A tyrosine, its broad ring next in sequence to a phenylalanine, is the most distinctive residue of this site on a DUF4364 family protein from Eubacteriales.

Target sequence: MLDSTYSLYKLIILYMLKKVSFPLTSTQISDLIISQKYTSYFHLQEVLHEMETSNLLTTYSKNHMTYYKITDAGLQTIEYFKNEISPEIRKEISGYLDLHSYQMRSEASTFAEYYKDGDSDYIVSCVAREGNQTLIELKLTVPTKSAAETLAENWKRKSQETYEAIMKILM

The starting design is a 66-residue minibinder: MDKEIIKKVMSMLKKFKKKLEKNGVSKDSFIAMFAMVVSDLTHDASDDEAREIEKFVDEQVKKLLN

Modelled complex:
Amino acid sequence: MLDSTYSLYKLIILYMLKKVSFPLTSTQISDLIISQKYTSYFHLQEVLHEMETSNLLTTYSKNHMTYYKITDAGLQTIEYFKNEISPEIRKEISGYLDLHSYQMRSEASTFAEYYKDGDSDYIVSCVAREGNQTLIELKLTVPTKSAAETLAENWKRKSQETYEAIMKILM
Amino acid sequence: MDKEIIKKVMSMLKKFKKKLEKNGVSKDSFIAMFAMVVSDLTHDASDDEAREIEKFVDEQVKKLLN
């Protein structure tokens, strides 16, 4: 149905964004696209601009960086056109994402750890990253190991909600 | 305008109309999906051909959504 290479690039970007489930920077998108040799850098910027204009992506700026988030329209578009991406290319995208799991976990993933501070208290360090940039980092003192474990586990599920709540309170 | 282009547009409008009626695809999603089709059809077209295709598609989309 779709014949152009530009349409294929748009579907690849939508597929990538659907699989990671969070906003990405232009650098994170370009690293995947260029490493897999799908397009040149200057075509990528043109493709991203067209996708934003078509409401397949939305953008926002934070700390002088542009973030791309898939829209509901973008999700429905990739679901409708998924089979226009060959199985081989879909495997390449998944393989890239699997290969870079540590980098993606540290750049755009959510994690928490805890350690003992002094004789009785624990400090829980909760981090959410987006690319190489920390989105939020919290350090919380709790009185027991059990509380630390609970907080760290809940962070993995509630980090986005927590970030949004903090922003609403402080903005 | 090329008859193959008209055939592609009408075929995709028919498919999208079914999805809109049956599964509640939003108007925003429908517009975005069809913008991808227009971009595909106009990739190798001259500026005049692209404008003609875009105008035809816009007319058909407006008829469908109204």

The structures are predictions, and every outcome is computed from them rather than measured.

## Design 1

Q: What happens when the starting binder takes Phe16 to Trp, Asp28 to Gly, Ala35 to Phe and Met36 to Leu?

A: It ranks worse. The edits enlarge a ring on helix 1 and rework helix 2, where glycine could loosen the backbone. Neither this design nor the start has a reliable placement on the target, so contacts cannot explain the result.

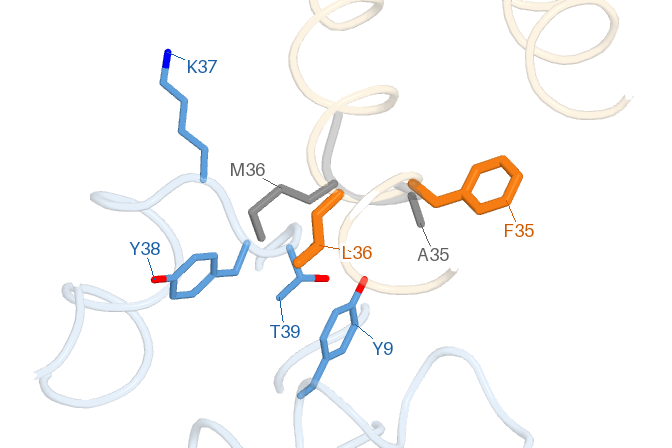
Met36 to Leu and Ala35 to Phe near target Tyr9, Lys37 and Tyr38, with the old binder laid onto the new pose, old side chains gray, new ones orange and target residues blue. The close-ups each come from a single predicted structure, whose polar contacts are dashed; a bond that most other predictions lack is treated as absent in the text.

## Design 2

Q: How do Ser29 to Gln and Ala32 to Asn fare on binder helix 2?

A: The modelled interaction gets weaker than that of the start. Two small side chains about a turn apart become larger amides. This face may prefer compact residues, though there is no dependable pose to check that against.

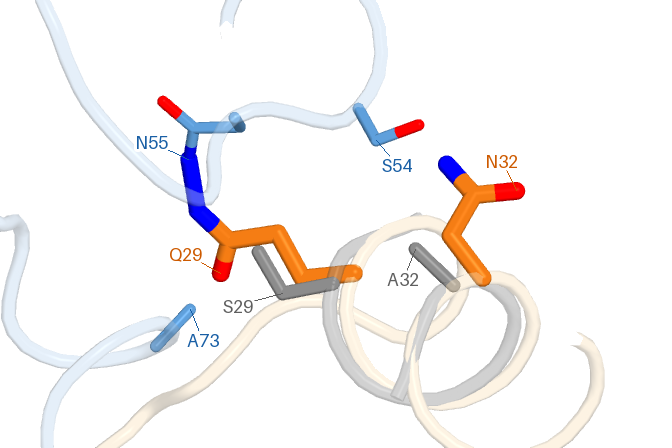
Ser29 to Gln and Ala32 to Asn near target Ser54, Asn55 and Ala73, with the old binder laid onto the new pose.

## Design 3

Q: What about Lys15 to Ile on binder helix 1, with Asp40 to Phe on helix 2?

A: The design comes out behind the start in the prediction. Both edits trade a charge for hydrophobic surface, yet the binder still finds no definite place to sit.

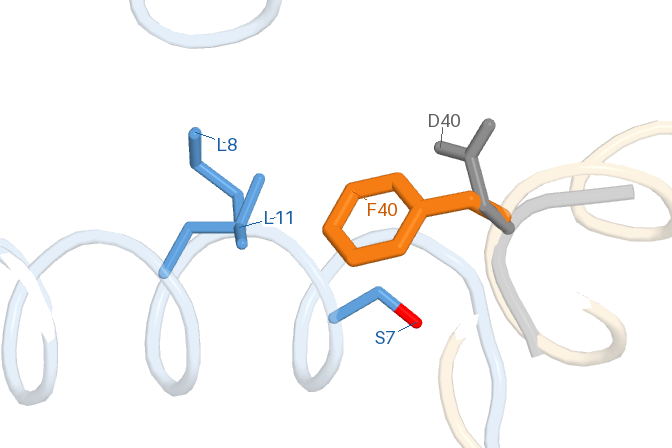
Asp40 to Phe near target Ser7, Leu8 and Leu11, with the old binder superimposed on the new pose.

## Design 4

Q: What does Ala32 to Tyr do on its own?

A: It is inferior to the start by the score. A methyl group on binder helix 2 becomes a large aromatic ring. Excess bulk is a possible cause, but the placement is too uncertain to show it.

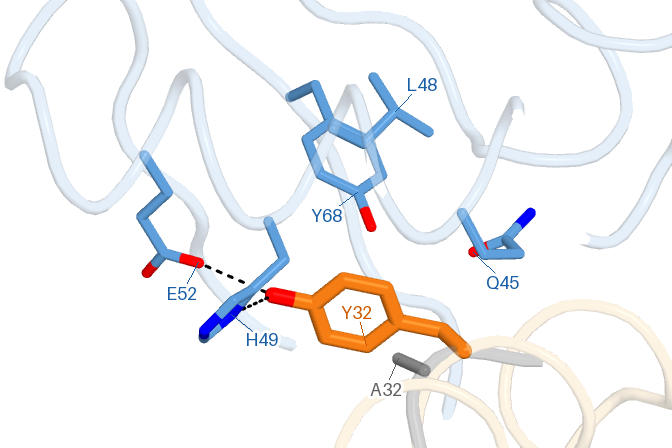
Ala32 to Tyr near target His49, Glu52 and Tyr68, with the old binder laid onto the new pose.

## Design 5

Q: How does Asn23 to Lys, in a binder loop, compare?

A: It ranks about the same, and the start remains the best design so far. Adding a positive charge between the first two helices leaves the pose unresolved.

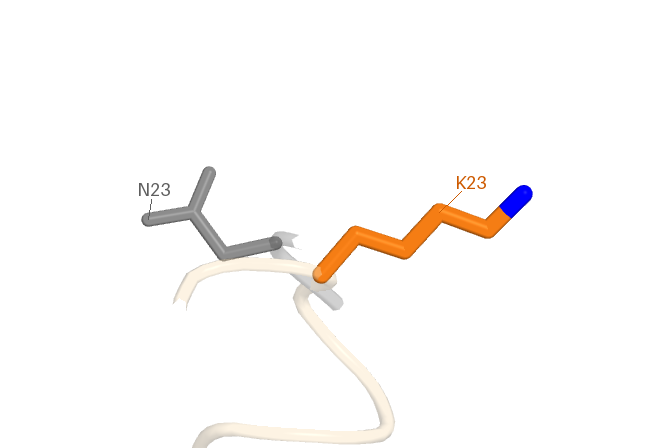
Asn23 to Lys, with no target residue close enough to be drawn.

## Design 6

Q: What follows from Ala32 to Ser alone?

A: This is expected to be a weaker binder than the start, again without a trustworthy pose. Serine adds only a hydroxyl, so bulk alone seems a poor explanation at binder position 32. Together with the tyrosine and asparagine results, this suggests a preference for a side chain both small and nonpolar.

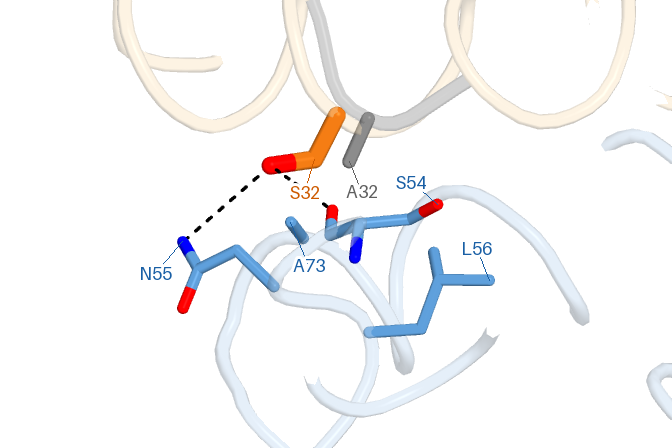
Ala32 to Ser with target Ser54, Asn55, Leu56 and Ala73.

## Design 7

Q: Where do Phe16 to His and Asp40 to Ser leave the binder?

A: It ranks worse than the start. Helix 1 gets a more polar ring and helix 2 loses a negative charge. The model settles on no clear interface, and the two effects cannot be separated.

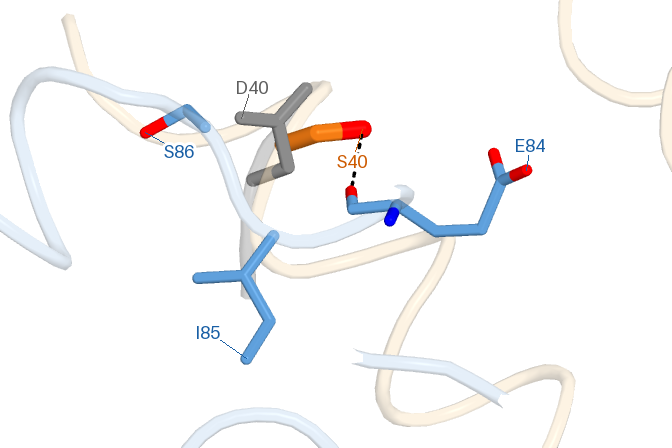
Asp40 to Ser near target Glu84, Ile85 and Ser86, with the old binder superimposed on the new pose.

## Design 8

Q: What comes of Lys8 to Arg, Ser26 to Thr, Ser29 to Ala and Glu54 to Lys?

A: The design ranks better and becomes the best design so far, with all four edits carried forward. The binder now has a well-defined position. Its Thr26, in the loop before helix 2, hydrogen bonds to target Gln76 through both backbone and side chain. Its Ala29, on helix 2, rests against target Ala73 and Gln76.

Binder Arg8 on helix 1 and Lys54 on helix 3 make no consistent contact here. Alanine favors helices and allows a close approach, so it and Thr26 are plausible contributors, although no edit is tested alone.

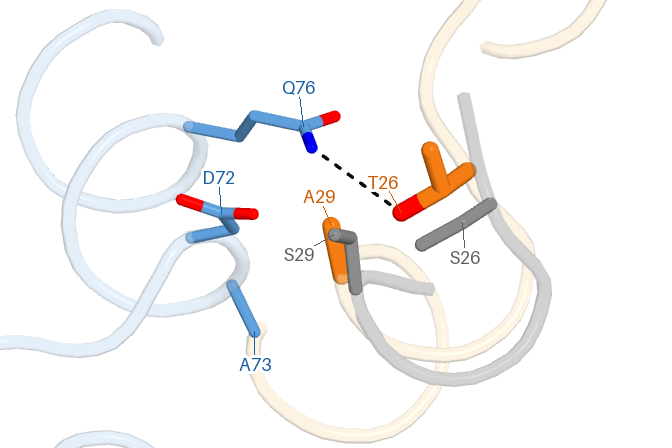
Ser29 to Ala and Ser26 to Thr with target Asp72, Ala73 and Gln76.

## Design 9

Q: How does the binder respond to Ala29 to Met and His43 to Gln?

A: The modelled interaction gets far weaker, and the defined pose is lost. In the best design so far, Ala29 fits against target Ala73 and Gln76, while loop residue His43 leans on target Ser4. Methionine may be too long for that close fit, though losing the histidine ring could also matter.

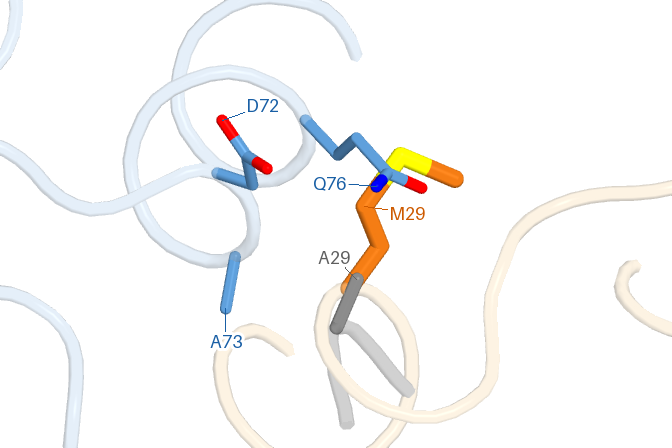
Ala29 to Met near target Asp72, Ala73 and Gln76, with the variant laid onto the earlier design's pose.

## Design 10

Q: What is the effect of Phe16 to Ile, Ala29 to Asn, Met36 to Val and Val37 to Ile?

A: The design comes out far behind in the prediction and cannot be placed reliably. Before the edits, binder Met36 lies against target Lys10, Leu11 and Phe81, binder Phe16 grazes target Tyr80, and binder Val37 brushes target Leu2 and Phe81. Valine lacks methionine's reach, and asparagine puts a polar amide where Ala29 meets the target helix. Either could hurt, but the cause is not isolated.

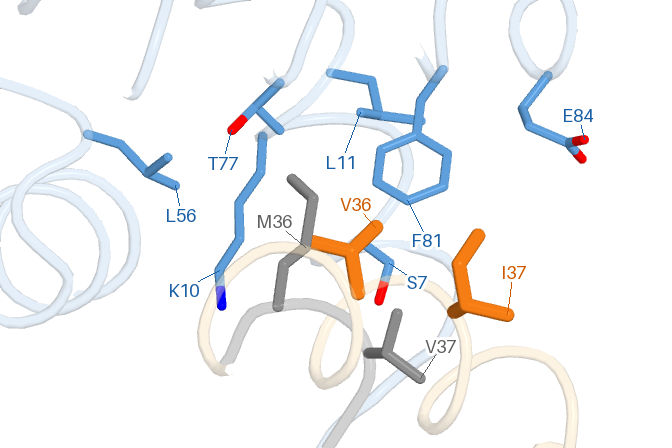
Met36 to Val and Val37 to Ile with target residues including Lys10, Leu11 and Phe81.

## Design 11

Q: What happens with Ala29 to Trp and Met33 to Trp on binder helix 2?

A: It ranks far worse, and its placement becomes uncertain. Binder Met33, a turn from Ala29, originally spans target Gln76, Thr77, Tyr80 and Phe81. A flexible chain can follow that surface, whereas two bulky, rigid indoles probably hold the helices apart.

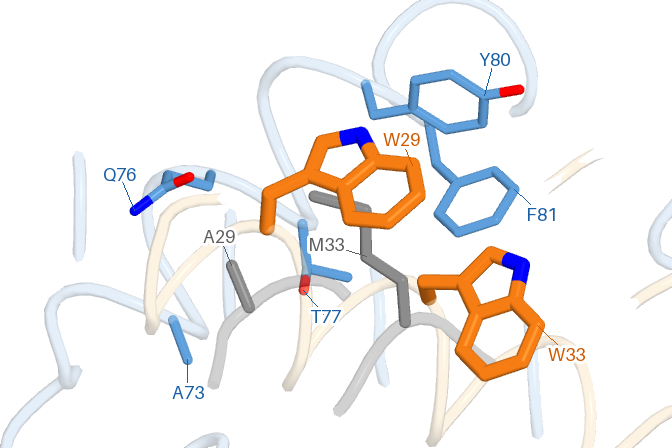
Ala29 to Trp and Met33 to Trp near target Ala73, Gln76, Thr77, Tyr80 and Phe81, with the variant laid onto the earlier design's pose.

## Design 12

Q: How does Phe16 to Arg fare by itself?

A: It is inferior by the score to the best design so far. Binder Phe16 only skims target Tyr80, yet with arginine the pose is no longer clear. Designs with Trp, His or Ile here also fall behind, alongside other edits. Phenylalanine's size and nonpolar ring may suit the target's aromatic patch, the binder's own core, or both.

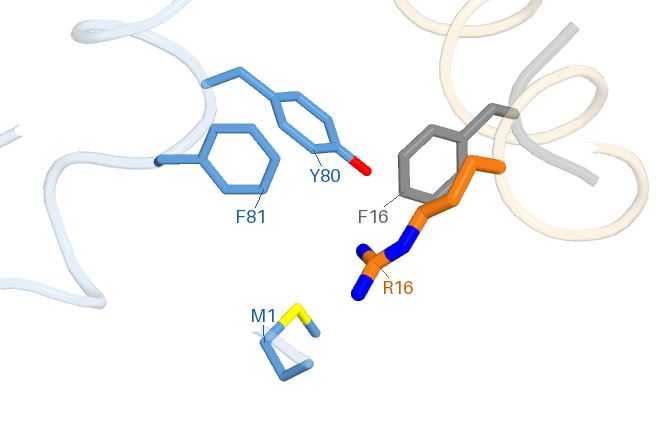
Phe16 to Arg with target Met1, Tyr80 and Phe81.

## Design 13

Q: What do Ile31 to Lys and Met36 to Leu do on binder helix 2?

A: The result is expected to be a stronger binder, and both edits join the best design so far. Leu36 keeps methionine's contacts with target Lys10 and Phe81 and meets target Leu2 in place of Leu11. Binder position 31 has no lasting contact before or after.

Leucine may fit this nonpolar patch with less flexibility to lose, while lysine may suit a position away from the target. Neither can take sole credit. Met36 to Leu also appears in design 1, which ranks worse, so an edit should not be judged by one combination.

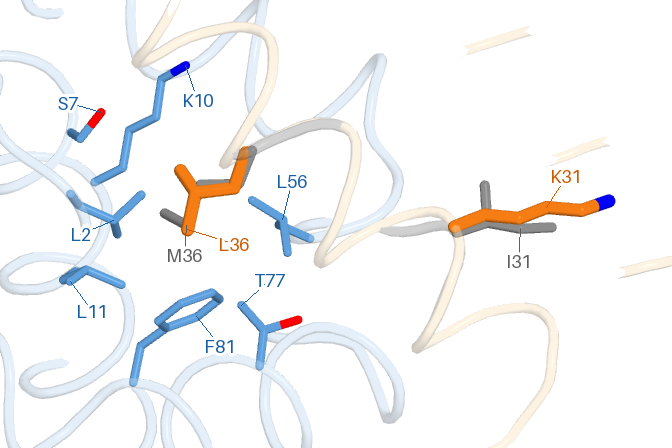
Met36 to Leu and Ile31 to Lys with target residues including Leu2, Lys10, Leu11 and Phe81.

## Design 14

Q: What about the same exchange a turn earlier, Met33 to Leu?

A: The modelled interaction gets weaker. Leucine touches target Thr77, Tyr80 and Phe81 just as methionine does, but neighboring binder Ala32 loses its contact with target Leu56. The branched side chain may shift how helix 2 sits, so keeping the same partners need not mean keeping the same fit.

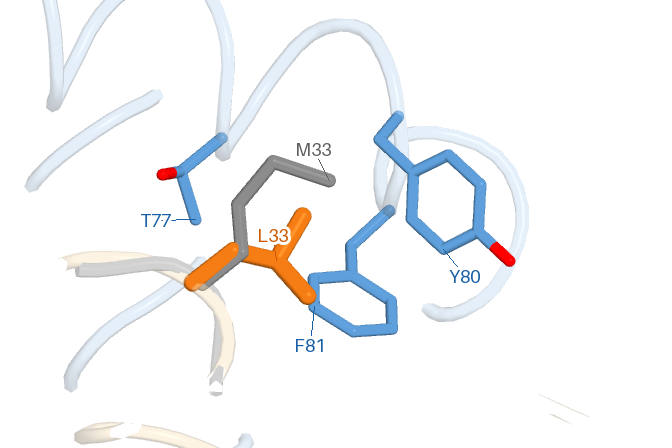
Met33 to Leu with target Thr77, Tyr80 and Phe81.

## Design 15

Q: How do Lys15 to Val, Ala32 to Ile, Ala35 to His and Asp40 to Leu fare together?

A: The design is far inferior by the score and has no dependable pose. In the best design so far, binder Asp40 lies against target Leu2 and Ser7, hydrogen bonding to the backbone of Asp3 and Ser4 and to the side chains of Ser4 and Ser7. Leucine's side chain can make none of those bonds, which probably outweighs removing a negative charge near target Asp3.

Isoleucine may also crowd target Leu56, where binder Ala32 rests. Binder Lys15 and Ala35 make only glancing contact, with target Tyr80 and Ser54 respectively, but their edits cannot be ruled out.

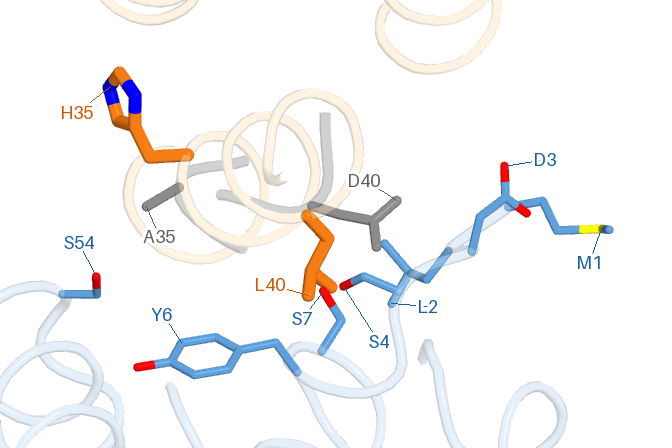
Asp40 to Leu and Ala35 to His near target Leu2, Asp3, Ser4, Ser7 and Ser54, with the variant laid onto the earlier design's pose.

## Design 16

Q: What does Val57 to Ala do on binder helix 3?

A: It comes out far ahead in the prediction, and the edit is kept. Neither side chain makes regular contact with the target. Elsewhere, binder Val37 now settles against target Phe81, while binder Met12 leaves that ring. The effect appears indirect: a smaller, helix-friendly residue may let the binder's helices repack and present a better surface.

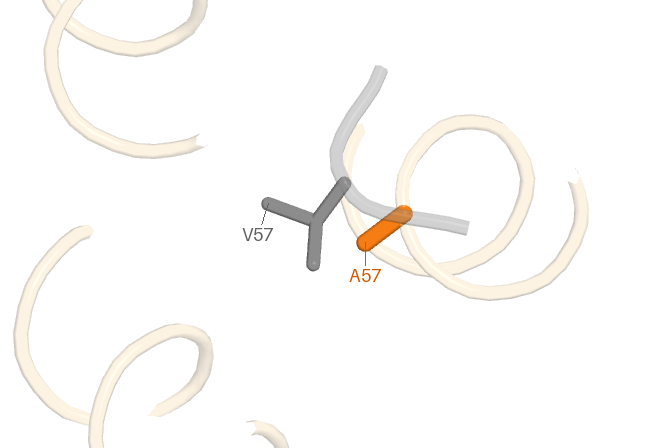
Val57 to Ala, with no target residue near enough to be drawn.

## What the target wants

Design 16 is the best overall and ranks far better than the start, with a confidently predicted interface. It carries Lys8 to Arg, Ser26 to Thr, Ser29 to Ala, Ile31 to Lys, Met36 to Leu, Glu54 to Lys and Val57 to Ala.

Final sequence: MDKEIIKRVMSMLKKFKKKLEKNGVTKDAFKAMFALVVSDLTHDASDDEAREIKKFADEQVKKLLN

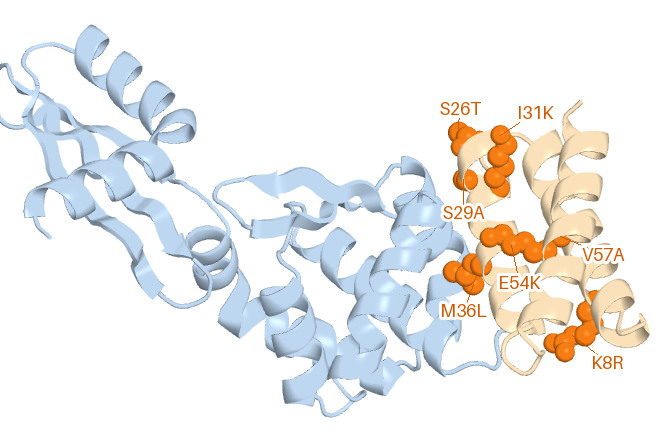
The whole final complex, with the target pale blue, the binder pale orange and side chains that differ from the start as orange spheres.

The predictions favor a binder whose helix 2 runs from small side chains through larger hydrophobic ones to polar ones. Ala29 sits against target Ala73 and Gln76, and Ala32 against target Leu56, while nearby Thr26 hydrogen bonds to target Gln76. In the middle, flexible Met33 covers target Thr77, Tyr80 and Phe81, with Leu36 on target Leu2 and Val37 on target Phe81. Binder helix 1 adds Phe16 against both aromatic rings, Lys19 against target Tyr80 and Met12 against target Met1.

At the polar end, binder Asp40 hydrogen bonds to target Asp3, Ser4 and Ser7, and binder Ser39 to target Lys10. Binder Arg8 now forms a salt bridge with target Asp3, and binder His43 rests on target Ser4.

On the binder, the predictions disfavor a bulky or polar residue at 32, leucine at 33 and arginine at 16. Combined edits also suggest avoiding large side chains at 29 and keeping the aspartate at 40. Away from the interface, they strongly favor alanine over valine at 57, so the residues behind the contact surface deserve attention too.